# Designing a nanobody against a DsrE family protein

The target is a bacterial protein of the DsrE family. The site spans helices, a short stretch of strand and the neighbouring loops, and it presents both charged side chains and exposed backbone.

Target sequence: MSHKIAIIILADTDTNEGLGRVVNALAAAGEYNKAGDEVRIVFTGTGTKWPTSLEKADHPAHGLYEAARGLVDGACGFCANAFGQTDAMKKYAIKLLTDSGPFMSYRQYTESGYQILIF

Starting nanobody (VHH): QVQLQESGGGLVQPGGSLRLSCAASGFTVDDYSMSWVRQAPGEGREWVSFISEDSDYIYYADSVKGRFTIARDNVKNTLYLLMDSLKSDDTAVYYCAKSPKNQGPGGAEYWGQGTQVTVSS

Modelled complex:
Amino acid sequence: MSHKIAIIILADTDTNEGLGRVVNALAAAGEYNKAGDEVRIVFTGTGTKWPTSLEKADHPAHGLYEAARGLVDGACGFCANAFGQTDAMKKYAIKLLTDSGPFMSYRQYTESGYQILIF
Amino acid sequence: QVQLQESGGGLVQPGGSLRLSCAASGFTVDDYSMSWVRQAPGEGREWVSFISEDSDYIYYADSVKGRFTIARDNVKNTLYLLMDSLKSDDTAVYYCAKSPKNQGPGGAEYWGQGTQVTVSS
């Protein structure tokens, strides 16, 4: 039976821990997708900063991101605004999610049968 | 009823060209994120290209950049994938996919039946 996985990326861009978290998130997304599972990726909190970095061809996780790019659902609208990322979201066609007031909705994913993994 | 009908696949030699079409009904293609996704036997899905609502952003996988072009014709309500310089690694079933309003390609909800592209000498 296939799985439904929502991968939520919260980690900031300015530490080795943040890099490790985003790499693991993208690797997990790839693993589930290769297995035929339903995978969606959401950027929220400081994680909304990642697309700008990951789109750069010389970023060490660029290849992982390009492979997972089609799995991206969106970014939390409140958080993208709070961290100055709304122009980047538009530039890279990442939808601003506001299904829970100004925030993305976690409940929307669990109600749709997704398991949530947070990075 | 939302429907997506792919066509234009076939057998082609390396270096050849194909144009895939996805005729849509039940919605306007410009209002949604639309994707071309391919899958070789036993492998996961690869988003080959997608185009955002109102064509604000166009994505190509690194494996196809410079060779493939996504386009839509709002008069015919049709999505296209123009494929040039085809390689054997491009052999796959190609699917057209539609995302819900305000969702990116990862939220794809409707898929066509697929069209086979085979690149073989």
């Amino acid at each position: 039976m296939s799985h439904k996985i929502a991968i939520i990326i919260l980690a900031d861009t300015d530490t080795n821990e943040g890099l490790g978290r985003v790499v693991n998130a993208l690797a997990a997304a790839g693993e589930y997708n290769k297995a035929g599972d339903e995978v969606r990726i959401v950027f929220t909190g400081t994680g909304t900063k990642w697309p700008t970095s990951l789109e750069k061809a010389d970023h060490p996780a660029h290849g992982l991101y390009e492979a997972a790019r089609g799995l991206v659902d969106g970014a939390c609208g409140f958080c993208a605004n709070a961290f100055g990322q709304t122009d980047a979201m538009k530039k890279y066609a990442i939808k601003l999610l506001t299904d829970s007031g100004p925030f993305m909705s976690y409940r929307q994913y669990t109600e749709s049968g997704y398991q949530i993994l947070i990075f | 009823q939302v429907q997506l009908q792919e066509s234009g696949g076939g057998l082609v030699q390396p270096g050849g060209s194909l144009r895939l079409s996805c005729a849509a009904s039940g919605f306007t293609v410009d209002d949604y994120s639309m994707s071309w996704v391919r899958q070789a036997p036993g492998e996961g899905r690869e988003w080959v290209s997608f185009i955002s609502e109102d064509s604000d952003y166009i994505y190509y996988a690194d494996s196809v950049k410079g060779r493939f072009t996504i386009a839509r014709d709002n008069v015919k309500n049709t999505l296209y994938l123009l494929m040039d310089s085809l390689k054997s690694d491009d052999t796959a079933v190609y699917y057209c996919a539609k995302s819900p309003k305000n969702q990116g390609p990862g939220g794809a909800e409707y898929w066509g039946q697929g069209t086979q592209v085979t690149v073989s000498s």

Nothing here has been tested at the bench: all structures and effects on binding are a model's predictions. Each variant is compared with its parent, the best design up to that point. Residues are numbered sequentially along each chain, without an antibody numbering scheme, and all replacements are in the binder.

## The flanks of CDR3

The first variant has aspartate in place of Asn102 and is predicted to bind more weakly. Asn102 only grazes target Lys95 and Leu97. An acid near a lysine looks attractive, but the variant has no reliable pose, and such faint contacts do not explain the loss.

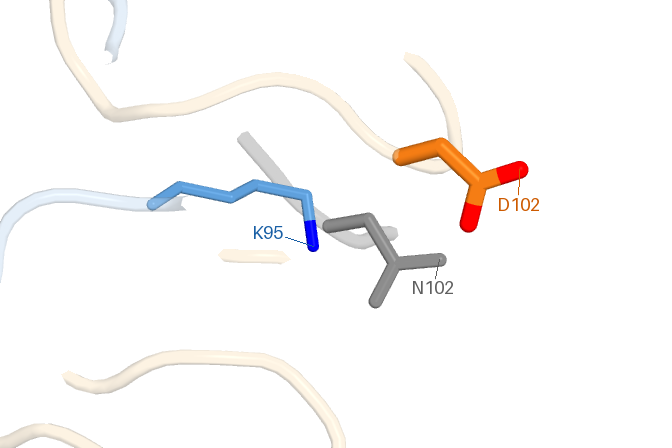
Aspartate in place of Asn102 near target Lys95, with the old side chain gray, the new one orange and the target blue. Dashes in these pictures mark polar contacts in a single prediction; a bond that most other predictions lack is treated as absent in the text.

Alanine in place of Pro100, together with aspartate in place of Glu109, gives tighter predicted binding, and both are kept. Neither position touches the target steadily before or after, and binder Lys65 even loses its salt bridge to target Glu66. An effect on loop shape is possible, but neither replacement can be credited alone.

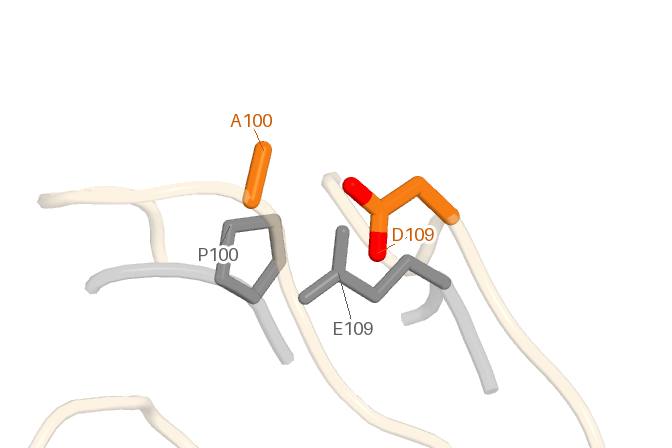
Alanine in place of Pro100 and aspartate in place of Glu109, with no target residue close enough to draw.

## The CDR2 edge

With phenylalanine in place of Tyr57, the nanobody is predicted to bind far more weakly. The parent's tyrosine rests against target Lys90 and Ala93, whereas the variant cannot be placed with confidence. Only the hydroxyl is removed, which suggests that the ring's polar tip matters, although no hydrogen bond is seen to account for it.

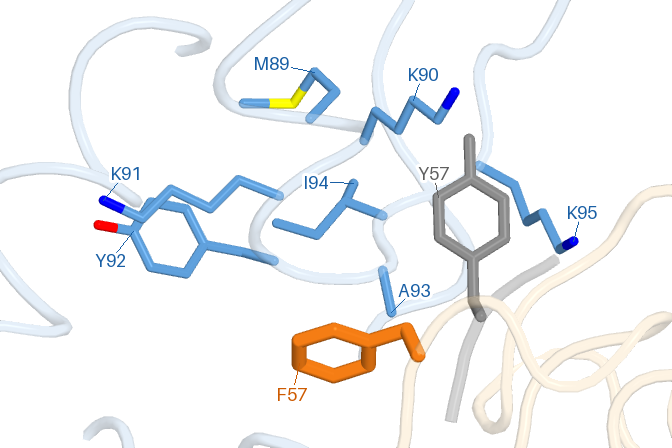
Phenylalanine in place of Tyr57, beside target residues Met89 to Lys95.

## The tip of CDR3

Glycine in place of Gln103 and leucine in place of Pro105 together weaken predicted binding sharply. In the parent, Gln103 hydrogen-bonds to target Arg40 and Pro105 lies against target Gly70. The variant has no dependable pose, so the damage could come from either replacement or their combination.

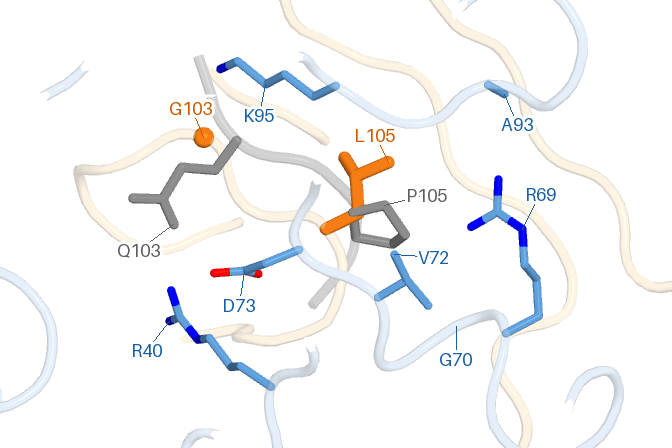
Glycine in place of Gln103 and leucine in place of Pro105, with target Arg40, Gly70 and Asp73.

A variant with glutamate in place of Gln103 and arginine in place of Gly106 is predicted to bind much more weakly, and no convincing complex emerges. The parent's Gly106 hydrogen-bonds through its backbone to target Arg40 and to the backbone of target Gly70 and Val72. Such a close approach probably leaves little room for arginine, though the glutamate may contribute too.

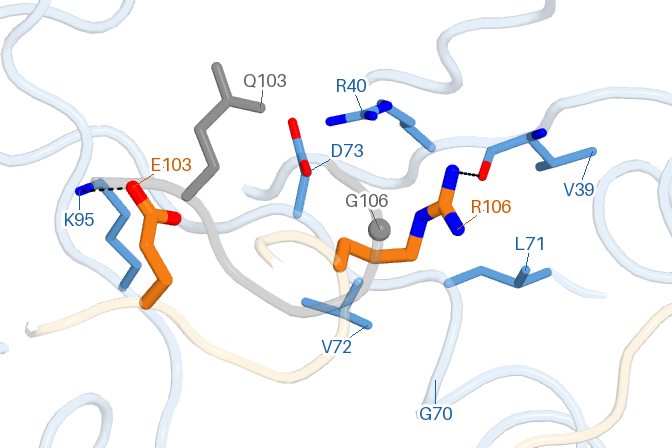
Glutamate in place of Gln103 and arginine in place of Gly106, with target Arg40 and Gly70 to Asp73.

Methionine in place of Pro105 is predicted to bind more tightly, and this variant becomes the parent. Where proline touches target Gly70, the longer, flexible methionine also reaches target Arg69. Elsewhere, binder Tyr57 gains target Met89 and Ile94, and binder Phe50 shifts from target Arg69 to Lys95. Binder Arg45 and Trp47 let go of target Asn33 and Leu71, respectively. The benefit may therefore reflect a resettling of the whole interface.

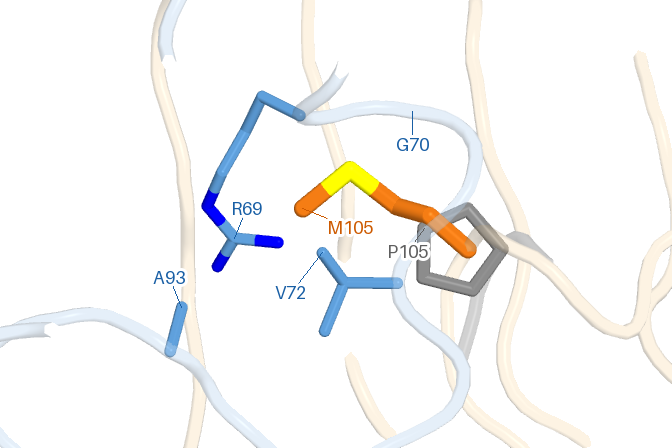
Methionine in place of Pro105, with target Arg69, Gly70, Val72 and Ala93.

Putting alanine in place of Gly104 causes a large drop in predicted binding. Gly104 shares a backbone-to-backbone hydrogen bond with target Asp73, and one added methyl group leaves the pose uncertain. Glycine readily adopts backbone angles that strain other residues, and the loop may rely on that freedom.

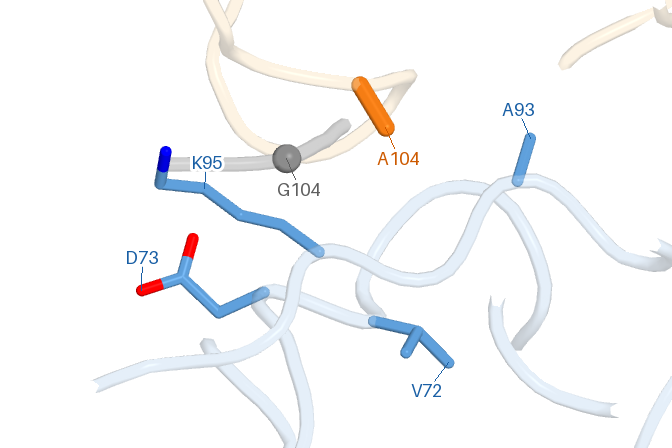
Alanine in place of Gly104, with target Val72, Asp73, Ala93 and Lys95.

With arginine in place of Gln103, the design is predicted to bind more tightly, and the replacement is carried forward. In this parent, glutamine leans on target Asp73 and hydrogen-bonds to target Asp99. Arginine forms salt bridges with both, lies along target Leu97 and hydrogen-bonds to target Gln108, though it comes near the like charge of target Arg40. Binder Tyr59 and Asp62 also gain hydrogen bonds to target Glu66 and His62, respectively. A long cation plausibly suits this acidic patch, but the salt bridges need not be the source of the gain.

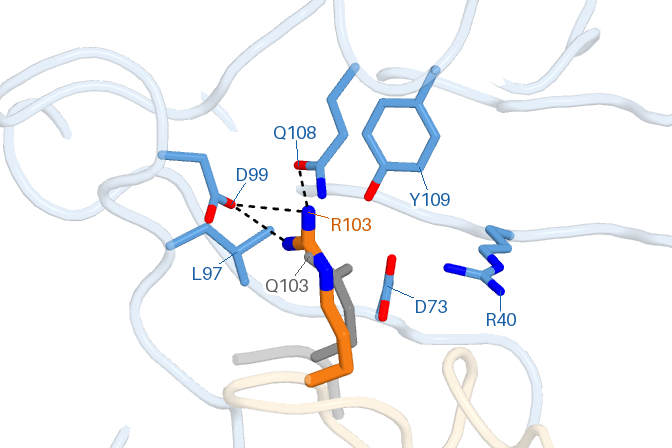
Arginine in place of Gln103, with target Arg40, Asp73, Leu97, Asp99 and Gln108.

## Across CDR2 and CDR3

Arginine in place of Tyr57, paired with lysine in place of Gly104, is predicted to bind far more weakly and yields no trustworthy pose. The pair removes a ring that covers target Met89, Lys90 and Ala93 to Lys95, along with the glycine bonded to target Asp73. Both positions have already proved sensitive alone, so either could be responsible.

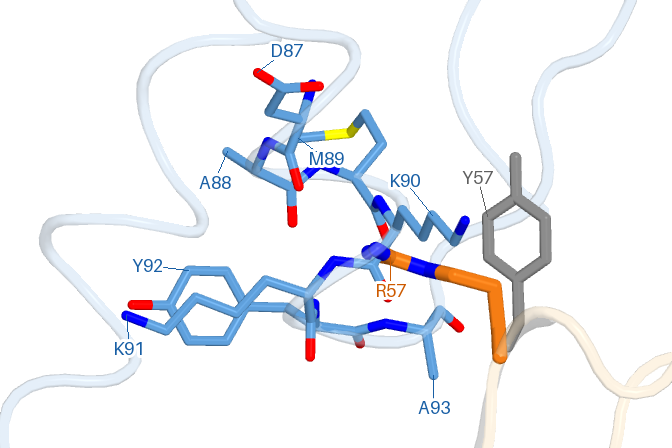
Arginine in place of Tyr57, with the variant laid onto the parent's pose beside target Asp87 to Ala93.

Next come lysine in place of Met105 and aspartate in place of Gly106, and predicted binding falls steeply. In the parent, Met105 covers target Arg69 and Gly70, and both binder residues bond to the backbone of target Val72. The variant's placement is unresolved. Burying charges in so snug a segment is probably costly, though the two effects cannot be separated.

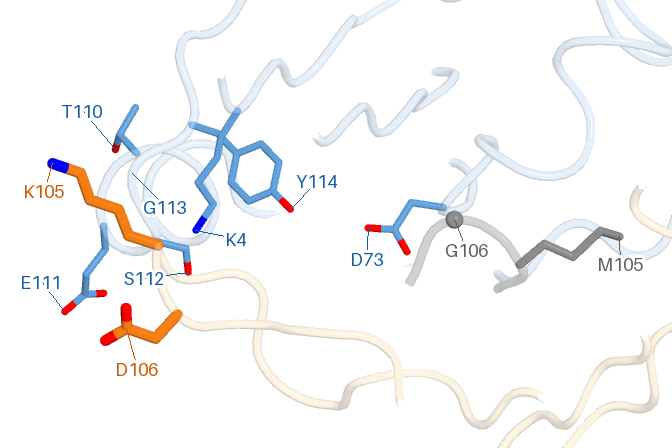
Lysine in place of Met105 and aspartate in place of Gly106, overlaid on the parent's pose, with target Lys4, Asp73 and Thr110 to Tyr114.

Glycine in place of Arg103 leaves predicted binding about the same, so the parent keeps its arginine. The salt bridges to target Asp73 and Asp99 vanish, and glycine merely brushes target Asp73 and Lys95. Meanwhile, binder Phe50, Ser52 and Asn102 pick up contacts with that lysine. These may compensate, as may relief from repulsion by target Arg40. Even a richly connected side chain can be dispensable.

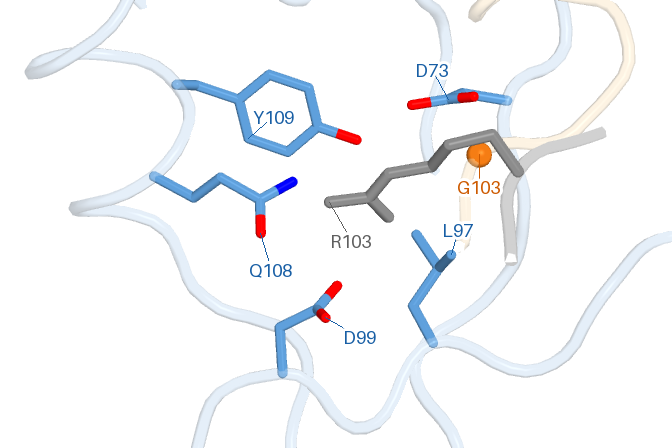
Glycine in place of Arg103, with target Asp73, Leu97, Asp99, Gln108 and Tyr109.

Phenylalanine in place of Tyr57, now on the current parent, is predicted to bind much more weakly. The ring keeps target Ala93 and gains Tyr92, but gives up Met89, Lys90, Ile94 and Lys95. Binder Met105 also loses its backbone bond to target Val72. The hydroxyl may help seat the ring, with consequences that reach CDR3.

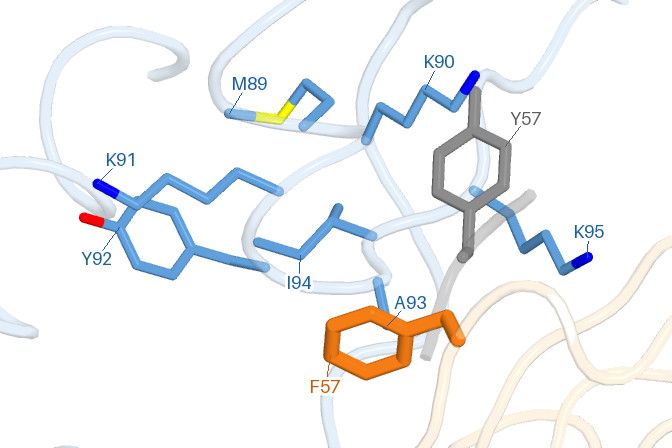
Phenylalanine in place of Tyr57, alongside the target segment from Met89 to Lys95.

Combining lysine in place of Tyr59 with tyrosine in place of Gly104 makes predicted binding far weaker. Tyr59 hydrogen-bonds to target Glu66 and rests on target Arg69, while lysine touches target Ala93 instead. The new Tyr104 lies against target Ala93 to Lys95 but lacks glycine's backbone bond to target Asp73. Binder Tyr57 loses target Met89 and Ile94, so the new side chains may be competing for its surface.

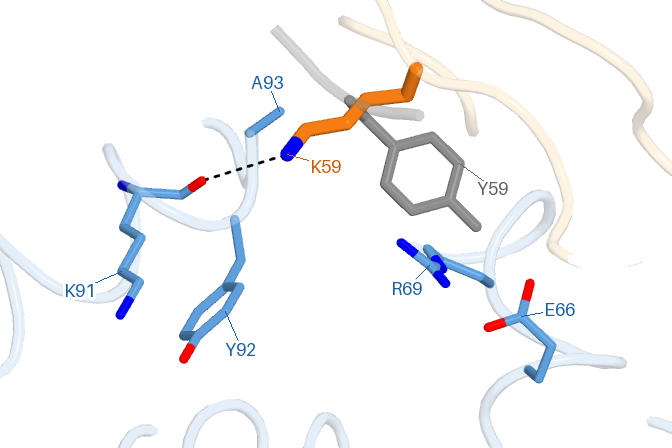
Lysine in place of Tyr59, with target Glu66, Arg69 and Lys91 to Ala93.

The variant carrying isoleucine in place of Ser52 and leucine in place of Arg103 is predicted to bind far more weakly, with no well-defined pose. Ser52 only skims target Lys95, and leucine cannot reproduce arginine's salt bridges. Since glycine is tolerated at 103, those lost bridges are an unlikely explanation by themselves. Crowding at 52 or a hydrophobic group among the target's acids could be the cause.

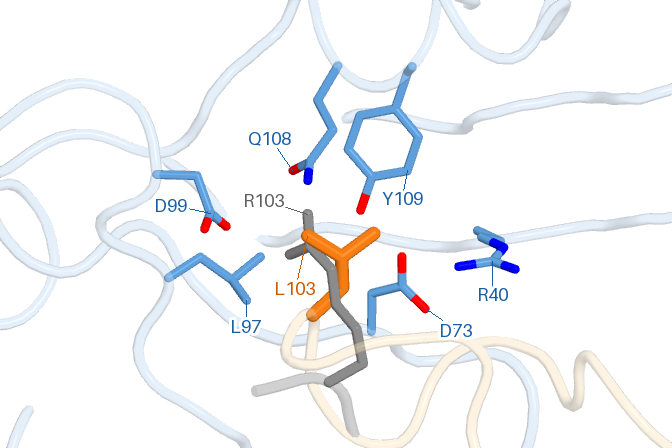
Leucine in place of Arg103, with target Arg40, Asp73, Leu97 and Asp99.

Glycine in place of Ser52, with proline in place of Met105, is predicted to bind more tightly, and both enter the parent. Position 52 no longer makes steady contact. The restored proline touches target Gly70 but loses methionine's contacts with target Arg69 and Val72. Binder Phe50 and Tyr57 give up some packing while the framework re-engages: binder Arg45 hydrogen-bonds to target Asn33 and Asp37, and binder Trp47 regains target Leu71. Methionine outperforms proline in the earlier background, so the preference at 105 may depend on context, or Gly52 may supply the gain.

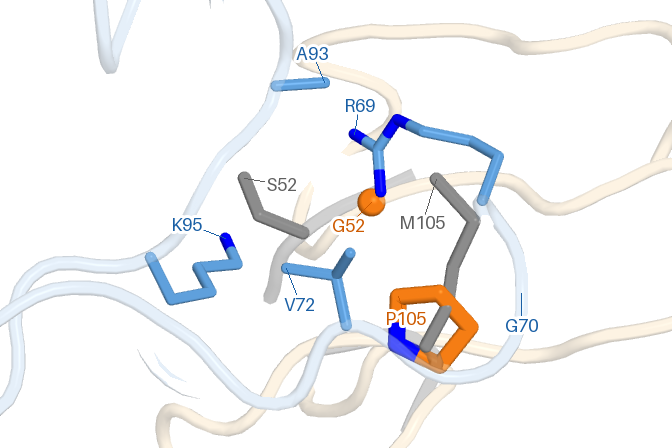
Glycine in place of Ser52 and proline in place of Met105, with target Arg69, Gly70, Val72 and Lys95.

With glutamate in place of Asp56, predicted binding is essentially unchanged, and aspartate stays. Aspartate has no steady partner, whereas the longer glutamate forms a salt bridge with target Lys95. Binder Asn102, however, loses its hydrogen bond to the backbone of target Leu96. The two may cancel, or the bridge may be worth little in competition with water.

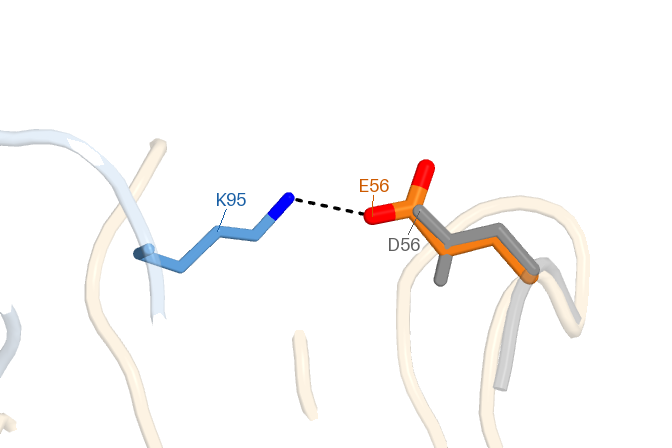
Glutamate in place of Asp56, with target Lys95.

## The CDR3 backbone and its neighbours

Asparagine in place of Gly104 is predicted to bind more weakly. It preserves the backbone bond to target Asp73, adds packing against target Asp73, Ile94 and Lys95, and hydrogen-bonds to the backbone of target Ala93 and Lys95. These contacts do not explain the loss. Asparagine tolerates glycine-like backbone angles better than most residues, which could be why it costs less than alanine yet still falls short.

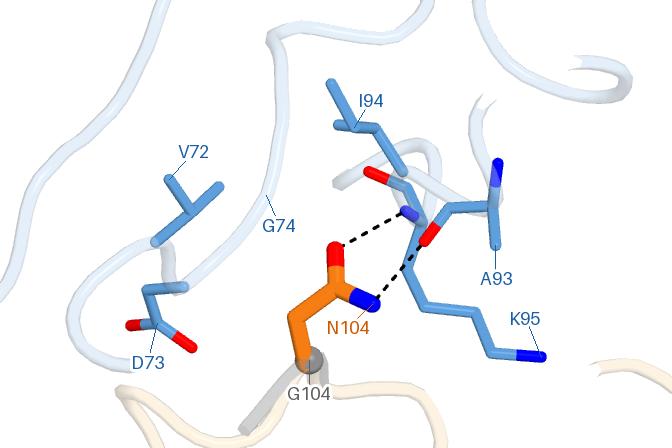
Asparagine in place of Gly104, with target Asp73, Ala93, Ile94 and Lys95.

Tryptophan in place of Phe50 plus proline in place of Gly106 greatly weakens predicted binding. Tryptophan keeps the contact with target Arg69 and adds Gly70. Proline presses against target Arg40 and Leu71 to Asp73, but all of glycine's hydrogen bonds disappear, as do those from binder Tyr59 and Asp62 to target Glu66. Having no backbone NH to donate, proline is the likelier cause, though it is not tested alone.

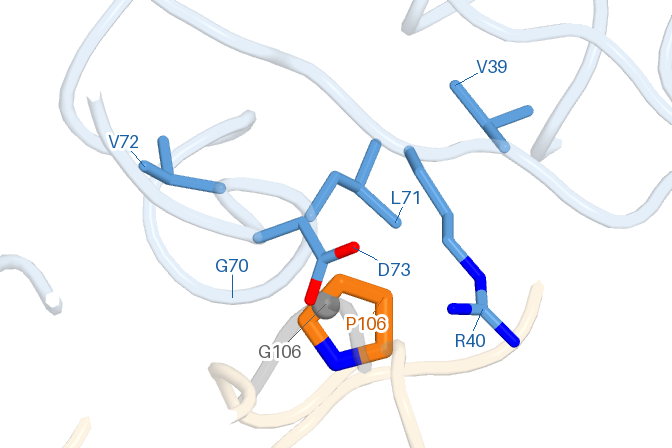
Proline in place of Gly106, with target Val39, Arg40 and Gly70 to Asp73.

With lysine in place of Gly106, the nanobody is predicted to bind far more weakly and finds no reliable placement. Glycine's backbone bonds to target Arg40, Gly70 and Val72 presumably need a closer fit than lysine allows. Crowding would be consistent with the arginine, aspartate and proline variants as well.

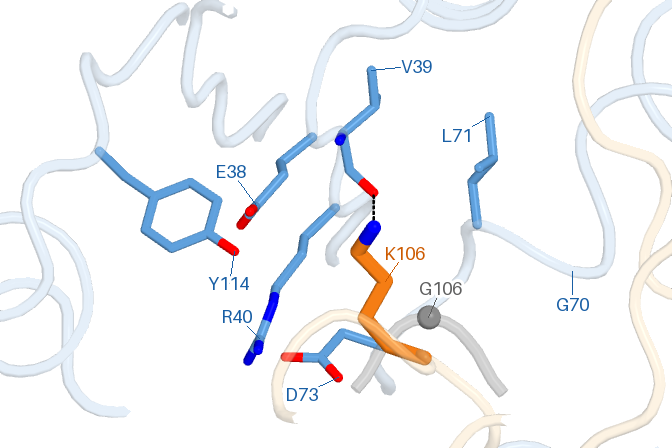
Lysine in place of Gly106, with target Glu38 to Arg40, Gly70, Leu71 and Asp73.

## The whole interface

The best design overall carries glycine in place of Ser52, alanine in place of Pro100, arginine in place of Gln103 and aspartate in place of Glu109, with position 105 back at proline. Its modelled interface is confident, and it is predicted to bind far more tightly than the starting nanobody.

Final sequence: QVQLQESGGGLVQPGGSLRLSCAASGFTVDDYSMSWVRQAPGEGREWVSFIGEDSDYIYYADSVKGRFTIARDNVKNTLYLLMDSLKSDDTAVYYCAKSAKNRGPGGADYWGQGTQVTVSS

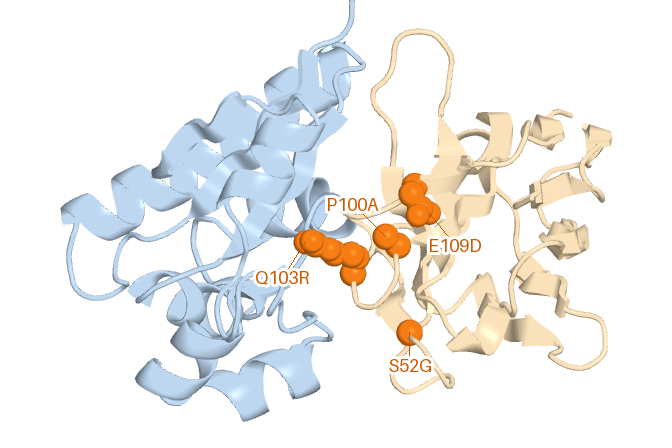
The final complex, with the target pale blue, the binder pale orange and the side chains that differ from the start as orange spheres.

Above all, the predictions favor a CDR3 that lays its backbone against target Gly70 to Asp73, with glycine at binder positions 104 and 106. Between them, proline or methionine can cover target Gly70, depending on the background. Arginine at binder position 103 suits target Asp73 and Asp99 and improves on glutamine, although glycine does about as well.

In CDR2, they favor tyrosine at 57, hydroxyl included, against target Ala93, and possibly a small residue at 52. The best design also retains binder Phe50 and Tyr59 against target Arg69, plus framework contacts from Arg45 and Trp47, though none of these is varied alone.

The changes to avoid are side chains at 104 or 106, phenylalanine at 57 and aspartate at 102. Extra contacts alone are a poor guide to predicted binding at this site, especially when they displace backbone hydrogen bonds.